The binder covered a patch of a DUF6438 domain-containing protein from Sphingomonas where a helix, the loop leading into it and a nearby strand presented hydrophobic side chains and exposed backbone. Arginine-bearing loops bordered the patch.

Target sequence: MRSFSTAARVMGAAGLLAMAPLQPAGAEPDADADTAEIVIAAGPCFGRCPVYSTRILADGGGRFIGTRFVAKVGEQALLVEPATFRAIEKRLAPYRPAADRRIGPEECESFRTDAPSWTVRWVDKSGEAVTLSFSLGCTDLRYVPLAEAIRSSNEMLPIGPLVGDRQR

Starting binder, an 82-residue minibinder: QEAITFEQLFNYMDQIFERLFKYNGDSDEFDELFDNFYRQFKKYNKEAQSQGQGQGQGHSQEEIDKKMKEMRKYFKKKYVDQ

Co-folded model of the target and the binder:
Amino acid sequence: MRSFSTAARVMGAAGLLAMAPLQPAGAEPDADADTAEIVIAAGPCFGRCPVYSTRILADGGGRFIGTRFVAKVGEQALLVEPATFRAIEKRLAPYRPAADRRIGPEECESFRTDAPSWTVRWVDKSGEAVTLSFSLGCTDLRYVPLAEAIRSSNEMLPIGPLVGDRQR
Amino acid sequence: QEAITFEQLFNYMDQIFERLFKYNGDSDEFDELFDNFYRQFKKYNKEAQSQGQGQGQGHSQEEIDKKMKEMRKYFKKKYVDQ
């Protein structure tokens, strides 16, 4: 009676596998499907660098927080559509680390200490989060794609007038 | 993996110069950093050519020097000469 041929169970499993829908090749989004929030922030420098953050939500909307050397100091609610969130998430997805990561002096052949950082923070629906910090003091060209991804993500957001010009 | 275009290099440099030089950059610091980008881009282009890229991936040395000269003039005016 040790019928490992629990054939009904095996056939059930095989039948389930045979009927399973064809999954998309490669990037199975199970790990990333639950991103609820992204925060993109510009950090301080040894000068008049704009300091601000932009929080966007998967369900829509967002919030700008201007801290220093920006046209809007304080908080501003943003109109950010879910489609814009998904586009930014897709743009930044190749750079999402498994654990908090900082690209700073230890990872750069050429580094300047007076520069600000970009940070990108991903928050899932459970509230777990991961942060990537990239120092603009790192001038290695291998980071051009990351820098471009962050820059172009910010260009999708309605924050230009809030950040303002940096003159004076 | 992917080749860096002049446009991508321009945008990257613009972003870094904007953040580092505060609208009143020092000429010597600017030239040092620009020369670093110039050196790296030549190395990157040479490596792309040695990988057998027969098309627009490799730029001639003359094309690189011309574009970098134009970019240096542009960025120096924007971030140093104020």

All structures and binding effects described here were predicted by computation, and none was measured.

In the starting model, the binder's first helix laid Tyr12 against target Leu141, Val144 and Ala147, and Gln15 against target Trp118 and Leu136. Its second helix brought Phe37 and Gln40 to target Thr139 and Leu141. Each mutant was compared with the baseline, meaning the best design up to that point.

## Mutant 1: F37H

F37H, in the binder's second helix, ranked lower than the starting design. Phe37 had rested against target Thr139 and Leu141, whereas the histidine mutant could not be placed reliably on the target. A smaller, more polar ring was probably a poorer cover for the leucine and the threonine's methyl group.

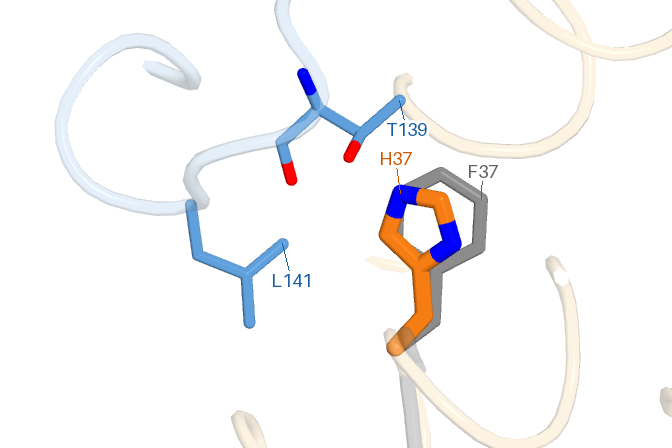
F37H laid onto the earlier design's pose, with the old side chain in gray, the new one in orange and target Thr139 and Leu141 in blue. The close-ups each come from a single predicted structure, whose polar contacts are dashed; the text goes by what most predictions agree on, which may be fewer bonds.

## Mutant 2: Q40I

The predicted effect of Q40I, a turn further along that helix, was strongly negative. Binder Gln40 had hydrogen-bonded to the backbone of target Thr139 and Leu141 while leaning on the leucine. Isoleucine's side chain cannot make such bonds, a likely cause of the loss, although the mutant gave no dependable model to inspect.

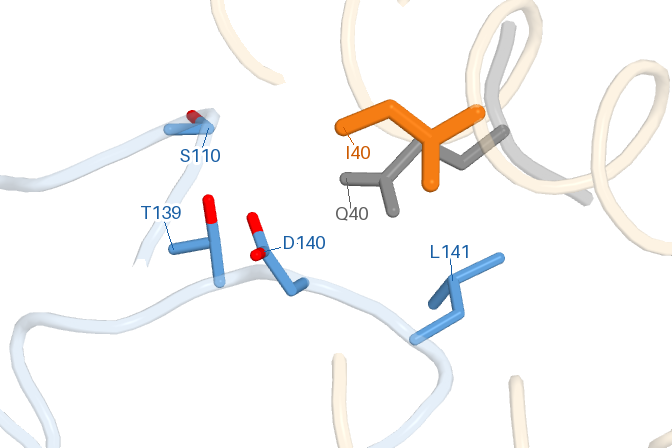
Q40I beside target Ser110, Thr139, Asp140 and Leu141.

## Mutant 3: F37Q

F37Q was expected to reduce affinity. It exchanged the binder's ring over target Thr139 and Leu141 for a flexible amide, and the binding mode became uncertain. Together with the histidine result, this suggested that the site preferred a broad nonpolar face.

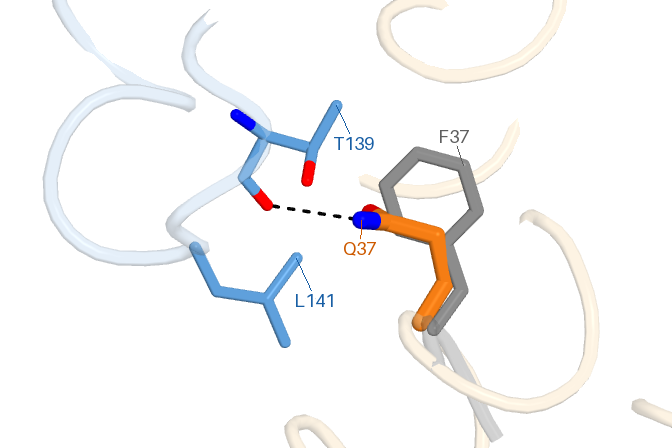
F37Q with target Thr139 and Leu141.

## Mutant 4: N36Q

N36Q, also in the second helix, left the ranking essentially unchanged. Binder Asn36 had only grazed target Ser110 and Thr139, and glutamine, longer by a methylene, hydrogen-bonded to both. Those bonds may merely have repaid the cost of shedding water and ordering a longer side chain. The substitution was not kept.

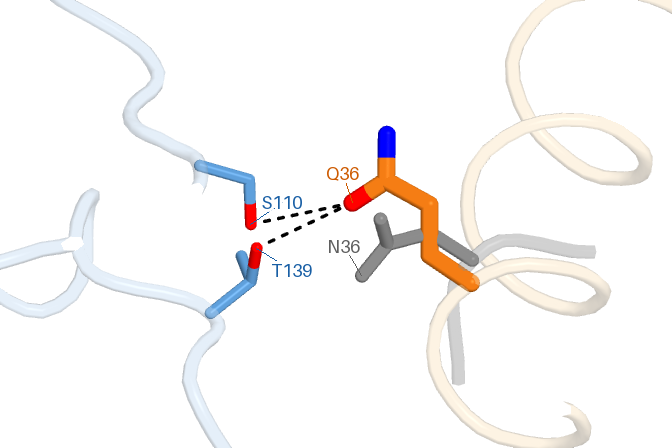
N36Q near target Ser110 and Thr139.

## Mutant 5: I16M

In the first helix, I16M had a neutral predicted effect. Methionine retained the contact of binder Ile16 with target Thr139 and also reached Leu136. Elsewhere, binder Tyr23 settled against target Arg48, while binder Tyr12 lost its hydrogen bond to the backbone of target Asp140. The rearrangement apparently brought no net benefit, and isoleucine stayed.

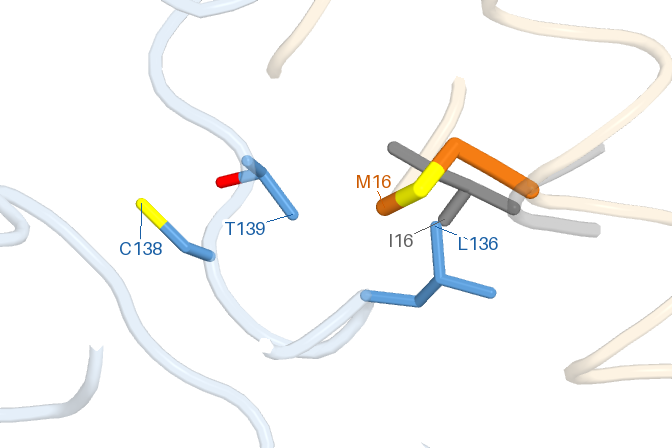
I16M with target Leu136, Cys138 and Thr139.

## Mutant 6: Y23W

Y23W, in the loop after the binder's first helix, ranked level with the baseline. Tyrosine had made only glancing contact with target Arg166. Tryptophan lay against target Arg48 and Arg168 and hydrogen-bonded to the Arg48 backbone, and binder Gln15 gained a bond to the backbone of target Ala147. The added contacts did not explain the unchanged rank, and the substitution was set aside.

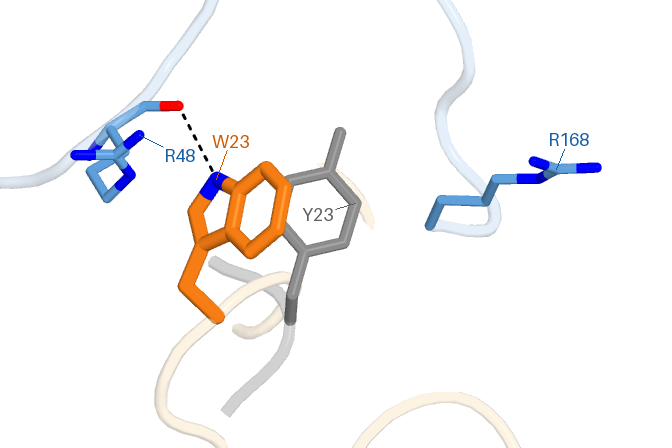
Y23W with target Arg48 and Arg168, the old binder laid onto the new pose.

## Mutant 7: E18Q

E18Q, in the first helix, was expected to leave affinity about the same. Binder Glu18 had formed a salt bridge with target Arg166, which the neutral amide scarcely reached. The ion pair was probably worth little, as is common where water competes for both charges. The baseline kept its glutamate.

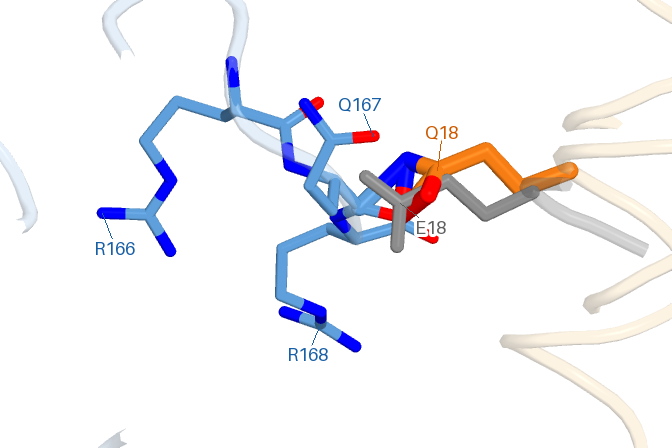
E18Q alongside target Arg166, Gln167 and Arg168.

## Mutant 8: N11D

With N11D in its first helix, the binder ranked lower. Its Asn11 had lain against target Arg151, so a carboxylate might have seemed a natural partner, but the mutant had no well-defined placement. The contacts left the cause open. Repulsion from nearby target Glu148 was one possibility.

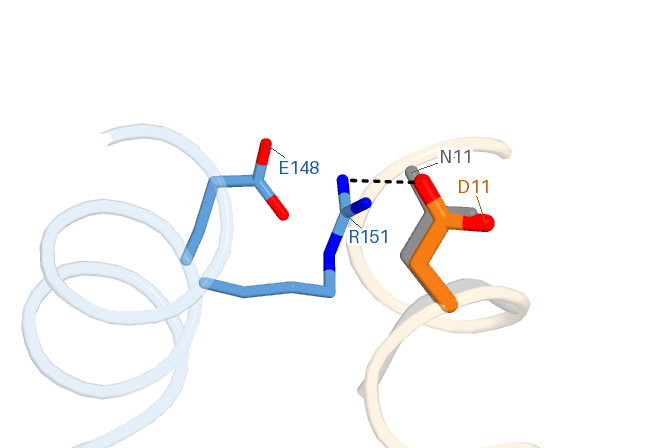
N11D with target Glu148 and Arg151.

## Mutant 9: Q40F

Q40F had a negative predicted effect. The ring could not replace the binder glutamine's hydrogen bonds to the backbone of target Thr139 and Leu141, and the complex could not be modelled with confidence. Phenylalanine cost less than isoleucine had, but both results suggested that hydrophobic bulk was no substitute for the amide.

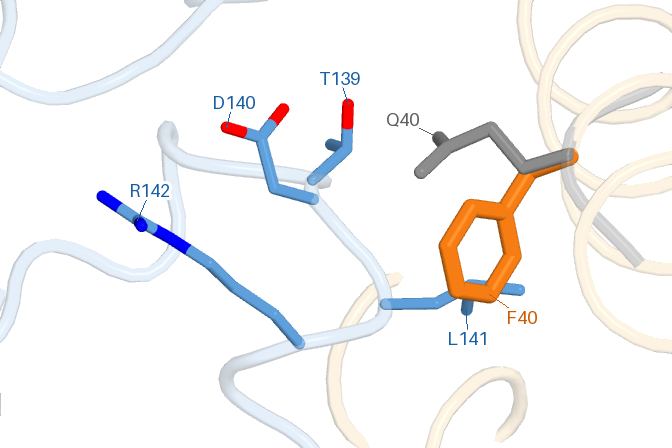
Q40F laid onto the earlier design's pose, with target Thr139, Asp140, Leu141 and Arg142.

## Mutant 10: N36V

N36V ranked lower than the baseline, which was still the starting design. Binder Asn36 had hardly engaged target Ser110 and Thr139, yet valine left the docking unresolved. Since glutamine had been tolerated, the position may have needed a polar group, or the helix may have been ill suited to a β-branched residue there.

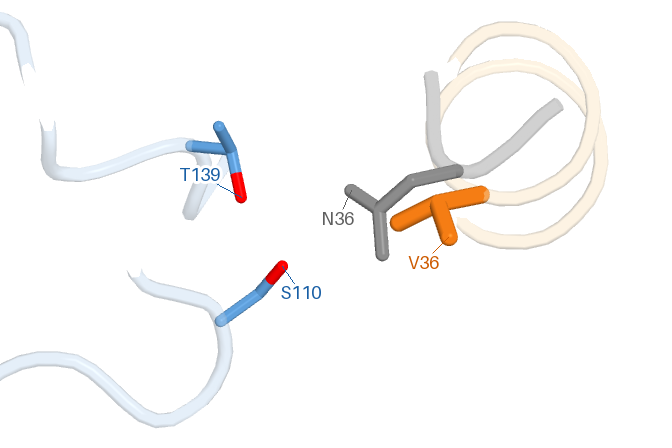
N36V next to target Ser110 and Thr139.

## Mutant 11: Y12F

Y12F, in the first helix, was expected to enhance affinity and became the new baseline. Removing the hydroxyl cost the binder its hydrogen bonds to the backbone of target Cys138 and Asp140. The ring stayed on target Leu141, Val144 and Ala147, however, and now also met Thr139 and Asp140. Without a hydroxyl to accommodate, it may have seated more comfortably in this largely nonpolar site.

Other contacts shifted too. Binder Gln15 gained a hydrogen bond to the backbone of target Ala147, and binder Lys22 and Tyr23 came against target Arg166 and Arg48, respectively.

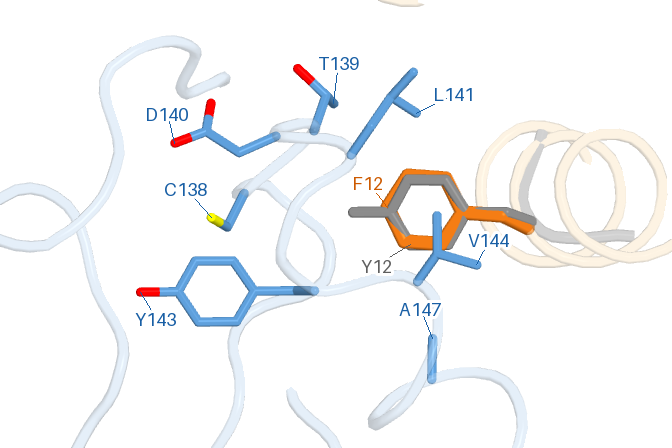
Y12F among target Cys138, Thr139, Asp140, Leu141, Tyr143, Val144 and Ala147.

## Mutant 12: K22Y

Added to the Y12F baseline, K22Y ranked higher and was carried forward. In the loop after the binder's first helix, Lys22 had lain against target Arg166. Tyrosine kept that contact and added target Arg48, although binder Tyr23 lost a hydrogen bond to the backbone of target Gln167. The gain plausibly came from removing a positive charge near these arginines and offering a ring, against which guanidinium groups stack well.

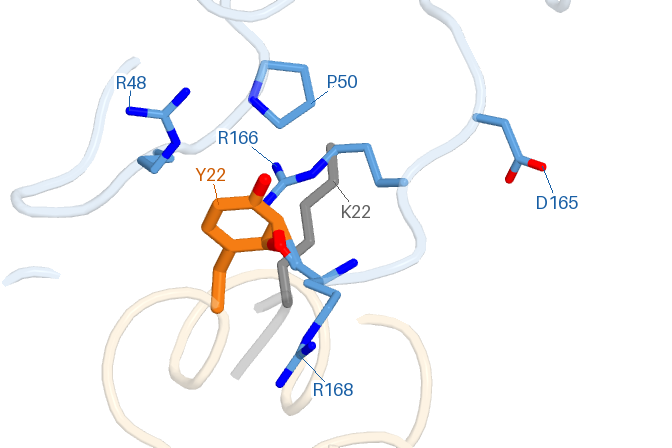
K22Y with target Arg48, Pro50, Asp165, Arg166 and Arg168.

## Mutant 13: F37Q

On the Y12F+K22Y baseline, the predicted effect of F37Q was negative. This time the model could be read: binder Gln37 hydrogen-bonded to the backbone of target Thr139 but gave up the ring's packing against Thr139 and Leu141. Binder Phe12 also lost contact with target Asp140. The new polar bond apparently could not make up for the missing nonpolar cover.

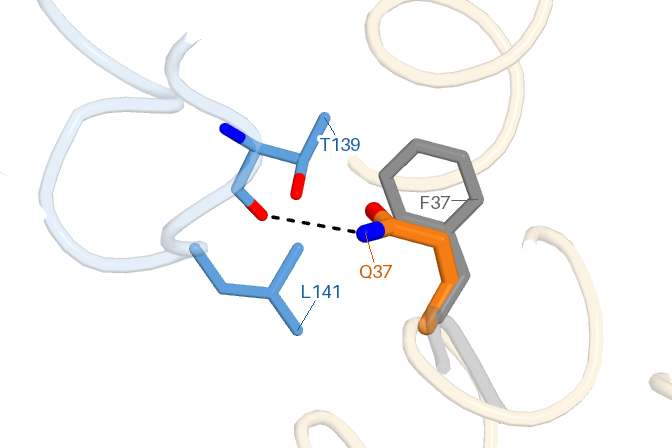
F37Q beside target Thr139 and Leu141.

## Mutant 14: E18Q

E18Q made no appreciable difference to the rank of Y12F+K22Y and was not adopted. By then binder Glu18 only brushed target Arg166, and glutamine had no persistent partner on the target. This supported the view that the position contributed little to the interface.

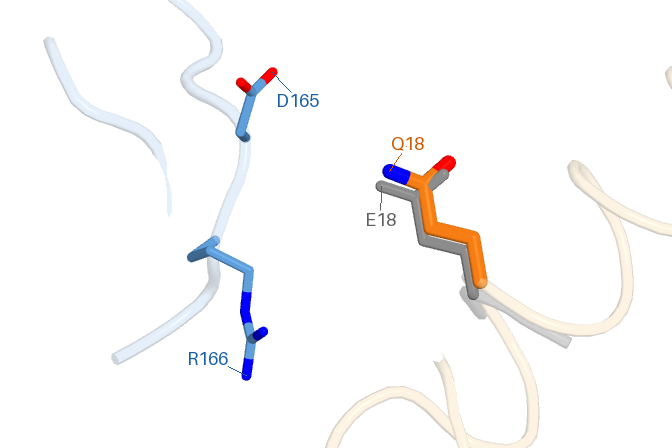
E18Q near target Asp165 and Arg166.

## Mutant 15: Q15L

Q15L, in the first helix, had a positive predicted effect and joined the baseline. Binder Gln15 had hydrogen-bonded to target Trp118 and the Ala147 backbone, and had touched Arg151. Leucine instead nestled against target Trp118, Leu136 and Ala147, a nonpolar cluster that probably suited a hydrocarbon better than an amide.

Nearby, binder Phe12 reached target Tyr143, binder Ile16 reached target Leu136, and binder Arg19 bonded to the backbone of target Gly43. The second helix gave some ground, as its Leu33 and Phe41 left target Arg112 and Leu141, respectively, and its Asn36 lost a hydrogen bond to target Ser110.

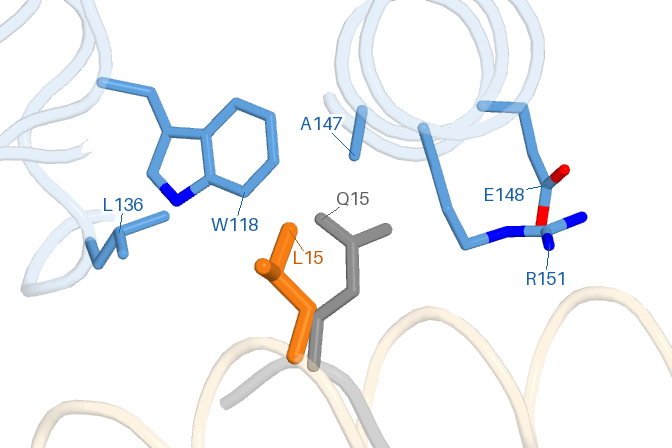
Q15L with target Trp118, Leu136, Ala147, Glu148 and Arg151.

## Mutant 16: Q40I

Made on Y12F+Q15L+K22Y, Q40I was expected to reduce affinity greatly. Isoleucine still touched target Leu141 but lost the glutamine's contact with Asp140 and its bonds to the Thr139 and Leu141 backbone. Binder Phe41 and Tyr44 picked up target Leu141 and Arg142, while binder Ile4, Asn11 and Phe12 parted from target Leu141, Arg151 and Asp140, respectively. Changes across both helices suggested that the glutamine helped hold the binder in register.

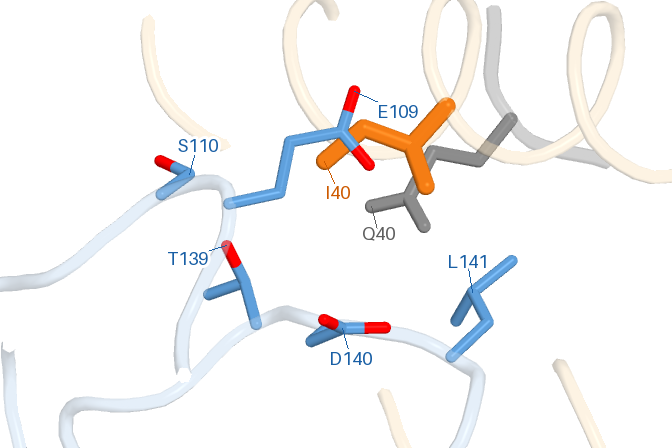
Q40I with target Glu109, Ser110, Thr139, Asp140 and Leu141.

## The resulting design

The best design overall was Y12F+Q15L+K22Y, which ranked far higher than the start and had a confidently predicted interface.

Final sequence: QEAITFEQLFNFMDLIFERLFYYNGDSDEFDELFDNFYRQFKKYNKEAQSQGQGQGQGHSQEEIDKKMKEMRKYFKKKYVDQ

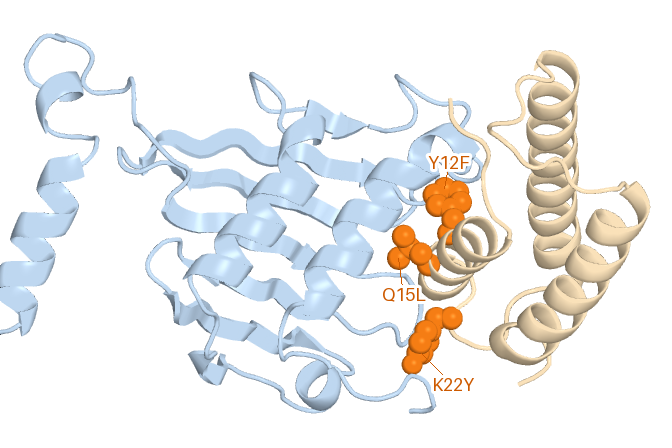
The whole final complex, with the target in pale blue, the binder in pale orange and the side chains of Y12F+Q15L+K22Y as orange spheres.

## What this target wanted from a binder

The predictions favored a hydrophobic core on the binder's face: Phe12 against target Leu141, Val144 and Ala147, Leu15 against target Trp118 and Leu136, and Phe37 over target Thr139 and Leu141. Beside that core they favored a polar anchor, binder Gln40, whose amide bonded to the target backbone. At binder position 22, facing target Arg48 and Arg166, they preferred an uncharged aromatic ring to lysine.

On the binder, they argued against hydrophobic replacements for Gln40, especially isoleucine, and against polar replacements for Phe37, aspartate at 11 and valine at 36. The substitutions tried at 16, 18 and 23 made little difference. Extra hydrogen bonds were no guarantee of a higher rank, and the predictions favored trading them for nonpolar packing at binder positions 12 and 15 while preserving those of Gln40.